A glutamate at the end of a helix, with an arginine and a lysine just before it, is the most recognizable residue of this site on a bacterial DUF3795 domain-containing protein. The binder is a nanobody, and residues are numbered sequentially along each chain, without an antibody numbering scheme. All structures and binding outcomes here are computed predictions, not measurements.

Target sequence: MKRELGIARCGLACCLCSENEKCTGCNTSECPDKAWCQNRKCSIEKGIDGCYSCEKECHKGLLNKVKPYGFNLFIKRYGINEFLDCLERNEKEGIIYHREGIIGDYDDFDNVEELIAFIKTGIKQI

Starting nanobody: EVQLVESGGGVVQPGGSLRLSCAASGFTLSDYAMYWYRQAAGIERELIASIFWAGDTYYADSVKGRFTISRDNSENTMYLQMNSLRAEDTGLYYCVKAPRKGSPPRLGDLVWGQGTLVTVSS

Backbone model:
């Protein structure tokens, strides 16, 4: 895990991304998604670090999906450091962020609370 | 054959301490994630502590700072040190094993011991 790459403004884990050999994250001017990503644009315009620092409940852009929404909610509840610690531990245990393309073990959930529990414990409820 | 044998349960006053043991056989304990679950009467089983094969730990908020999970790989044994015990800690405590390495376990696939009873009562 490249912990220095941290978390994208939408809450996705740049530190675990399969593309992180080439991509330096959404906080650099080289970000290829800056032209289309609503979450990046909105958070920059508000002067906040990412959607996880926004006070509003939001489903814009990537936040209409369970994984980015759940990651944001985890960070709001427990903080970014606990999130990164859980991700690093889970990677050591064989949990795969990008198993095939951009789909992995964190994408197997339809329920935000089950995803949050999985992040904390490494155990799937079903 | 995989076996998990819990011991060390008993009756203790509030504020007291207990140390639970889980003797494992049929597998190498340090190769797997291991867990302590507890169940109070009328309540669903609660995951309270984990020790992962790399040595990292997890604690439920209800026990964080009071309980410590550990293992002794030479004895193939896991422990739970329980300090500052409260009445709400009363329950049946289970030693639990992940079914395999290298993939996320499902709750229904975990391997359970028989449990050891802890009673916190004045």
């Amino acid at each position: 895990m490249k912990r220095e790459l941290g978390i994208a403004r939408c809450g996705l884990a740049c530190c675990l991304c399969s593309e992180n050999e080439k991509c330096t994250g959404c906080n650099t001017s080289e970000c290829p998604d800056k032209a289309w990503c609503q979450n990046r644009k909105c958070s920059i315009e508000k002067g906040i670090d990412g959607c996880y620092s926004c006070e509003k409940e939001c489903h814009k852009g990537l936040l209409n999906k369970v994984k980015p929404y759940g990651f944001n909610l985890f960070i709001k509840r427990y903080g970014i450091n606990e999130f990164l610690d859980c991700l690093e531990r889970n990677e050591k245990e064989g949990i795969i962020y990008h198993r095939e393309g951009i789909i992995g073990d964190y994408d197997d959930f339809d329920n935000v609370e089950e995803l949050i529990a999985f992040i904390k414990t490494g155990i799937k409820q079903i | 054959e995989v076996q998990l044998v819990e011991s060390g349960g008993g009756v203790v006053q509030p504020g007291g301490s207990l140390r639970l043991s889980c003797a494992a056989s049929g597998f190498t304990l340090s190769d797997y994630a291991m867990y302590w679950y507890r169940q109070a009467a009328g309540i669903e089983r609660e995951l309270i502590a984990s020790i992962f094969w790399a040595g990292d730990t997890y604690y439920a908020d209800s026990v964080k700072g009071r309980f410590t999970i550990s293992r002794d790989n030479s004895e193939n044994t896991m422990y739970l040190q329980m300090n500052s015990l409260r009445a709400e800690d009363t329950g049946l405590y289970y030693c639990v094993k992940a079914p395999r390495k290298g993939s996320p376990p499902r709750l229904g696939d975990l391997v359970w011991g028989q449990g050891t009873l802890v009673t916190v009562s004045s």

That glutamate is the target's E93, and its neighbors are R89 and K92. The nanobody's CDR2 covers this charged patch, while CDR3 runs along the target's C-terminal tail, G122 to I126. Each round makes one mutation in the current lead, which at first is the starting nanobody.

Round 1 is P105L in CDR3, where the proline rests against the target's I123 and shares a main-chain hydrogen bond with K124. The mutation is predicted to diminish binding sharply, so the proline stays. The variant has no reliable bound structure to inspect. Leucine may fit poorly here, or this version of the loop may need proline's stiffness.

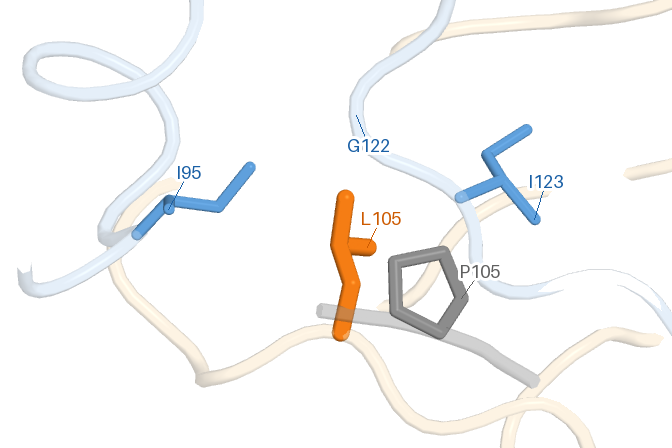
P105L beside target residues I95, G122 and I123, with the old side chain in gray, the new one in orange and the target's residues in blue. Throughout, dashed lines are the polar contacts of just the one model drawn; only those that persist from model to model count as bonds in the text.

Round 2 makes S103G, at a CDR3 serine that only grazes the target's E93 and G94. The predicted effect is positive, and this becomes the current lead. G103 forms a backbone-to-backbone hydrogen bond with E93, although the nanobody's W53 loses its bond to the backbone of the target's K92. Glycine can adopt backbone angles that other residues find costly, which probably lets the loop approach the end of the helix.

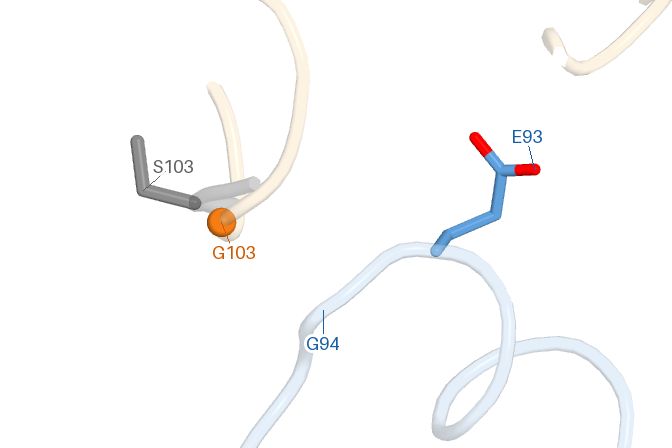
S103G with the target's E93 and G94.

In round 3, Y35N replaces a CDR1 tyrosine that lies against the target's I123. The calculation strongly disfavors it, and Y35 is kept. No dependable complex emerges, but a likely reason is that asparagine is too short and polar to cover an isoleucine as an aromatic ring does.

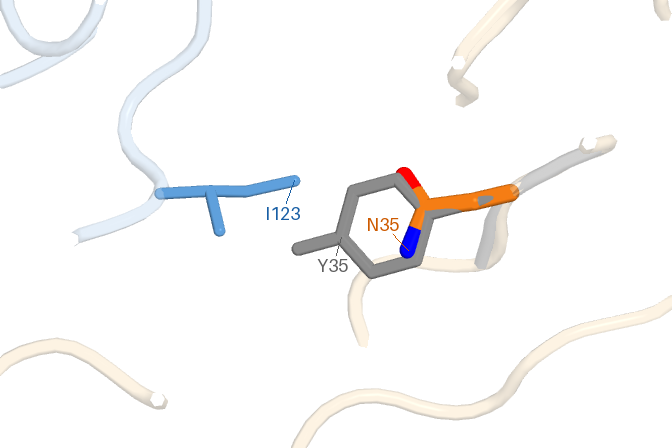
Y35N overlaid on the earlier design's pose, next to the target's I123.

Round 4 tries P105S, changing the proline that touches the target's I123 and bonds to the K124 backbone. Predicted binding is essentially unchanged, and the current lead stands. Serine gives up the I123 packing but makes main-chain hydrogen bonds with both G122 and K124, while the nanobody's W53 regains its bond to the target's K92 backbone. The gains and losses seem to cancel.

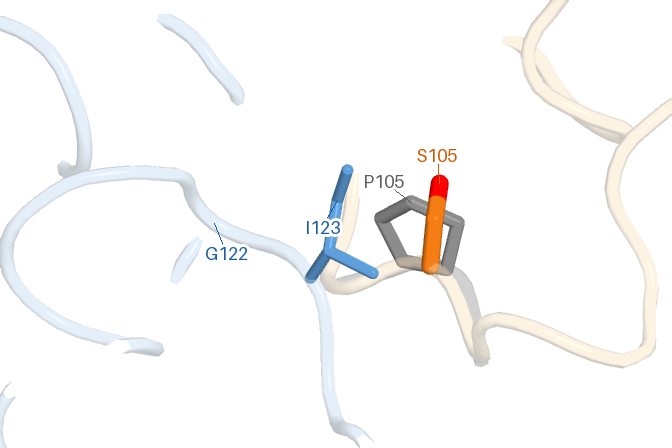
P105S with the target's G122 and I123.

Round 5 is A54E in CDR2, where the alanine's backbone now hydrogen-bonds to the target's E93. The predicted effect is strongly negative, so alanine remains. The nanobody can no longer be placed with confidence. Although the target's K92 is close by, a glutamate here would also sit near E93, and repulsion or crowding could outweigh any attraction.

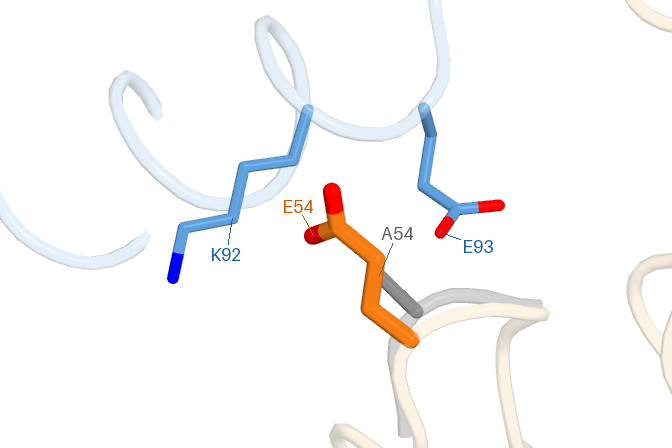
A54E superimposed on the earlier design's pose, with the target's K92 and E93.

Round 6 brings Y35W to the tyrosine that contacts the target's I123. This is predicted to diminish binding greatly and is dropped, with no trustworthy binding mode to examine. Taken with Y35N, it suggests that size and shape both matter: tryptophan is aromatic too, but may be too bulky for the space that tyrosine fills.

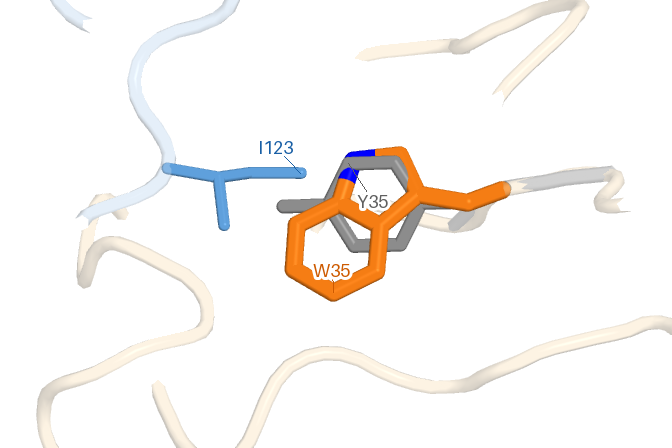
Y35W laid over the earlier design's pose, beside the target's I123.

In round 7 the mutation is F52K, at a CDR2 phenylalanine lying across the target's R89 and E93. It is heavily disfavored by the calculation, and F52 stays. With the bound arrangement uncertain, the reason has to be inferred. Lysine could in principle pair with E93, but it removes a flat packing surface and brings positive charge toward R89.

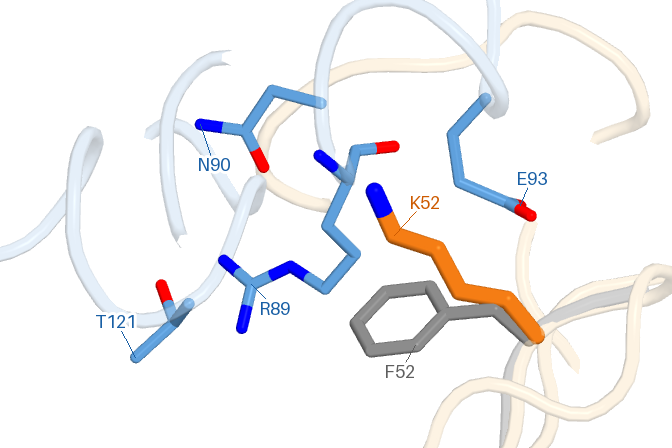
F52K overlaid on the earlier design's pose, among the target's R89, N90, E93 and T121.

Round 8 tests D56Y. This CDR2 aspartate touches the target's R89 and forms a salt bridge with K92. The predicted effect is large and negative, so the aspartate is retained. No convincing interface is modelled for the variant. Tyrosine probably costs the charge pairing with this basic side of the helix, while adding a ring that needs room.

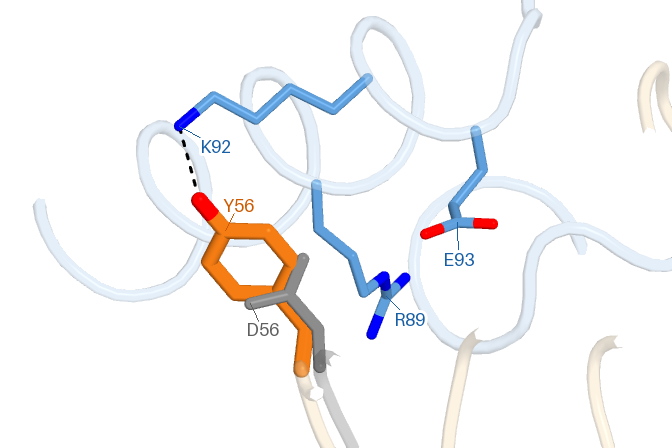
D56Y with the target's R89, K92 and E93.

Round 9 makes P105Q, again at the proline that meets the target's I123 and the backbone of K124. Glutamine is predicted to boost binding and joins G103 in the current lead. Q105 makes main-chain hydrogen bonds with G122 and K124, while the nanobody's R106 stops packing against the target's I126. Serine makes the same bonds without a net gain, so these contacts do not explain glutamine's advantage.

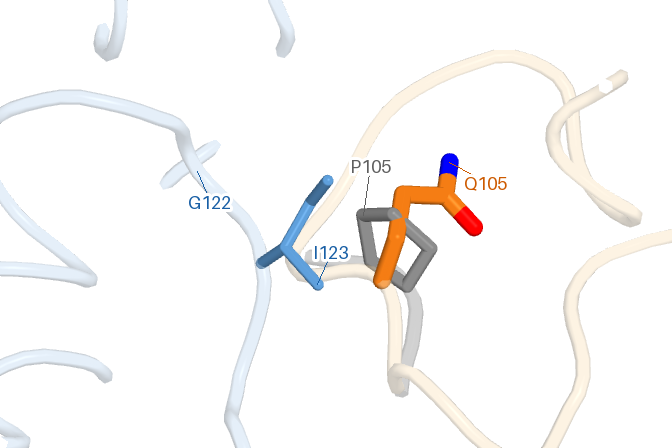
P105Q alongside the target's G122 and I123.

Round 10 is R106K, at a CDR3 arginine that now only brushes the target's I123 and K124. The calculation is indifferent, and arginine is carried on. Lysine does settle against K124, but exchanging one long, positive side chain for another at a loose contact apparently matters little.

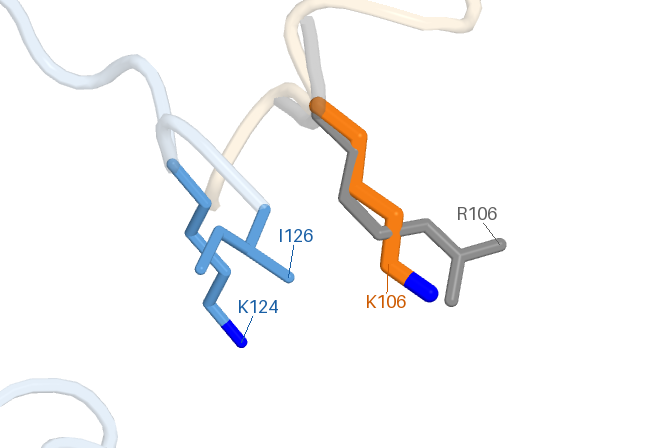
R106K with the target's K124 and I126.

In round 11, Q105E alters the glutamine whose backbone pairs with the target's G122 and K124. The mutation is predicted to diminish binding severely, so Q105 stays. There is no reliable structure for this complex, but the two side chains are nearly the same shape, which points to charge. The target's own D105 lies nearby and may repel the glutamate, or the charge may be too shielded from water.

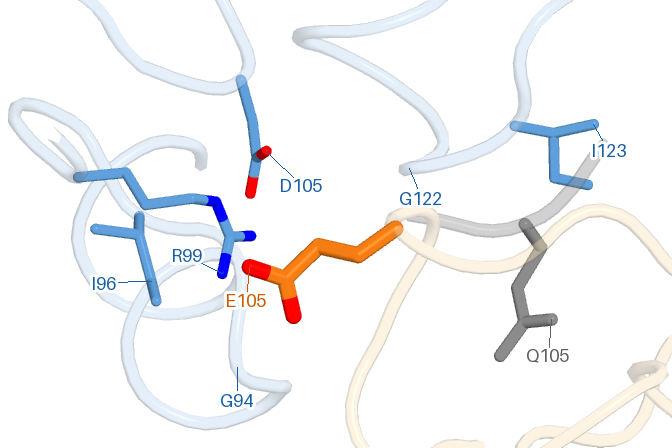
Q105E placed on the earlier design's pose, with the target's G94, I96, R99, D105, G122 and I123.

Round 12 tries W53R in CDR2, where tryptophan both packs against the target's E93 and hydrogen-bonds to it through backbone and side chain. The calculation favors the mutation, and it enters the current lead. R53 keeps the packing and the bond from its own backbone, and adds a salt bridge with E93 and a hydrogen bond to that residue's main chain. The nanobody's A54 loses its bond to E93. Arginine likely suits the spot because its long stem still packs while its charged tip complements the acid.

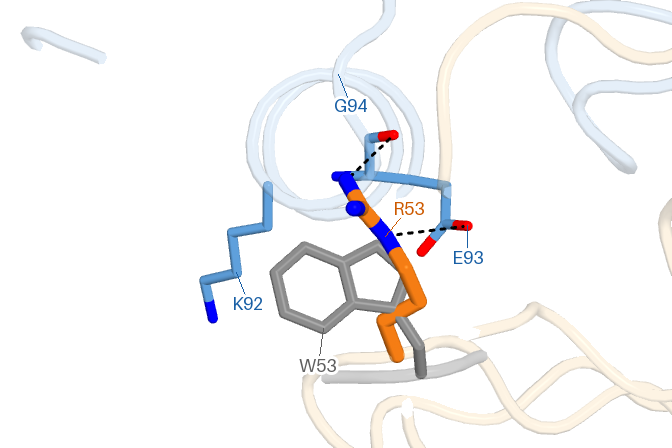
W53R with the target's K92, E93 and G94.

Round 13 puts Q105V at the position bonded through its main chain to the target's G122 and K124. The predicted effect is neutral, and glutamine is kept. Valine preserves those bonds, so the amide side chain seems dispensable in this background. Hydrophobicity alone is therefore unlikely to explain the result for leucine, which differs in shape and was tested in the starting nanobody.

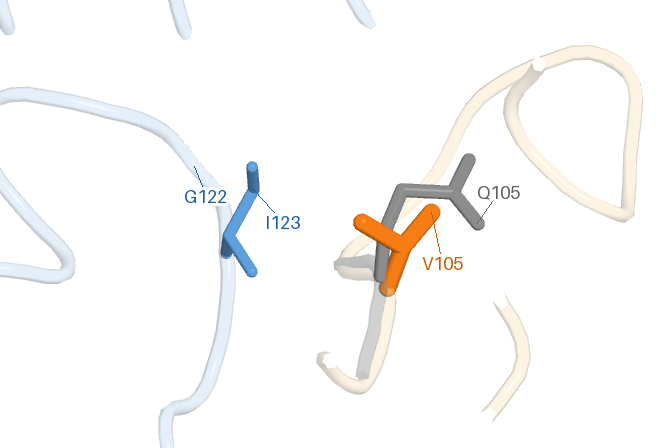
Q105V next to the target's G122 and I123.

Round 14 is R106Y. In the current lead, the arginine lies against the target's K124 and hydrogen-bonds to the backbone of I126. Predicted binding holds about level, and the mutation is not adopted. Tyrosine packs against both K124 and I126, which plausibly makes up for the missing hydrogen bond.

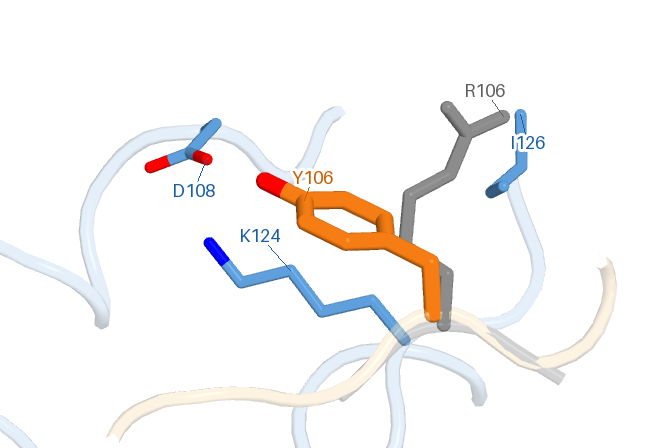
R106Y with the target's D108, K124 and I126.

Round 15 makes F52Y, adding a hydroxyl to the ring that covers the target's R89 and E93. It is neither favored nor disfavored, so F52 remains. Tyrosine keeps that packing, reaches the target's T121 and hydrogen-bonds to its backbone, while the nanobody's P104 loses contact with the target's K124. Set beside F52K, this suggests that the ring is the useful feature.

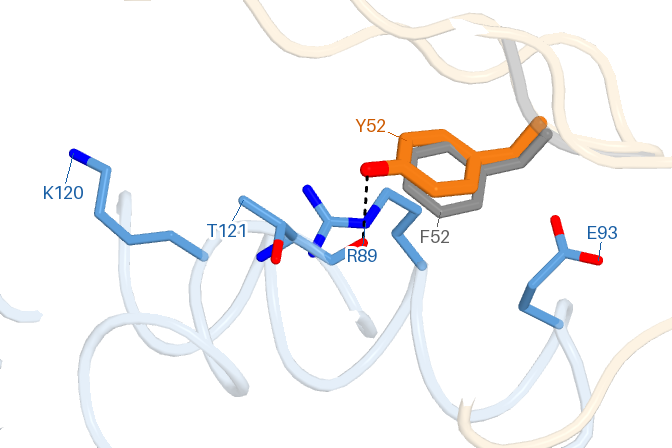
F52Y among the target's R89, E93, K120 and T121.

In round 16, R106E reverses the charge of the arginine that contacts the target's K124 and the I126 backbone. The predicted effect is negligible, leaving the current lead in place. Glutamate touches K124 without a modelled salt bridge, the I126 bond is gone, and the nanobody's P104 no longer packs against K124. The position may be exposed enough to water that its charge counts for little.

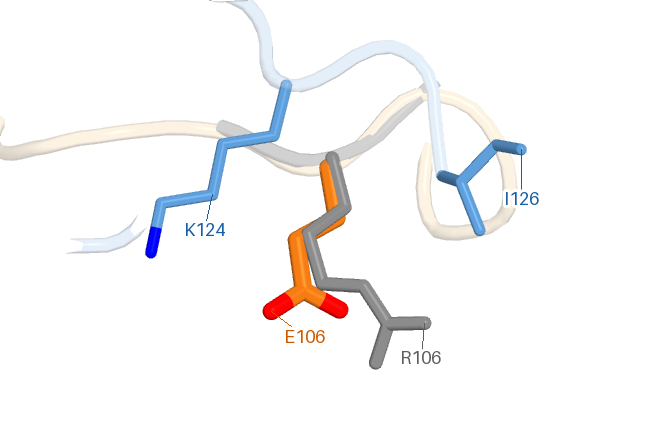
R106E beside the target's K124 and I126.

The best design of the series is the one from round 12, carrying W53R, S103G and P105Q. It ranks far above the starting nanobody in predicted binding, and its interface is modelled with moderate confidence.

Final nanobody: EVQLVESGGGVVQPGGSLRLSCAASGFTLSDYAMYWYRQAAGIERELIASIFRAGDTYYADSVKGRFTISRDNSENTMYLQMNSLRAEDTGLYYCVKAPRKGGPQRLGDLVWGQGTLVTVSS

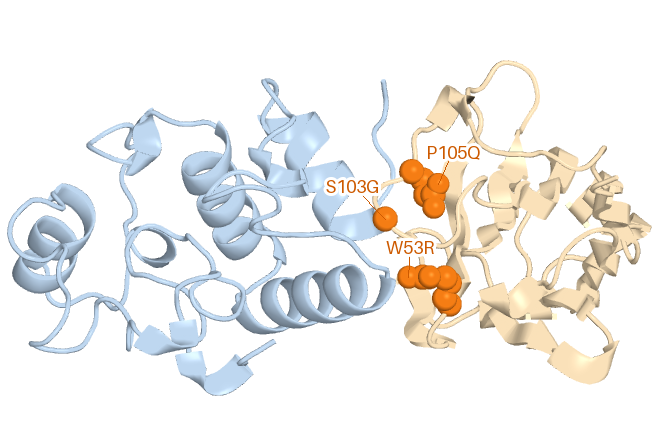
The whole final complex, with the target in pale blue, the nanobody in pale orange and the side chains that differ from the start as orange spheres.

At the target's helix, the predictions favor a CDR2 that matches the charges locally: arginine at nanobody position 53 for the target's E93, aspartate at 56 for its K92, and phenylalanine or tyrosine at 52 across R89 and E93. They also favor keeping the small alanine at 54 and using glycine at 103, where CDR3 meets the E93 backbone.

Along the target's tail, they favor tyrosine at nanobody position 35 against I123, and a CDR3 main chain that pairs with G122 and K124. Glutamine at 105 serves well, with valine about equal, while 106 accepts basic, aromatic or acidic side chains. The nanobody's L47, Y58, P104 and L107 also make contacts, but their preferences are untested. The choices to avoid, on these predictions, are glutamate at 54 or 105, lysine at 52, tyrosine at 56, asparagine or tryptophan at 35 and, at least in the starting loop, leucine at 105.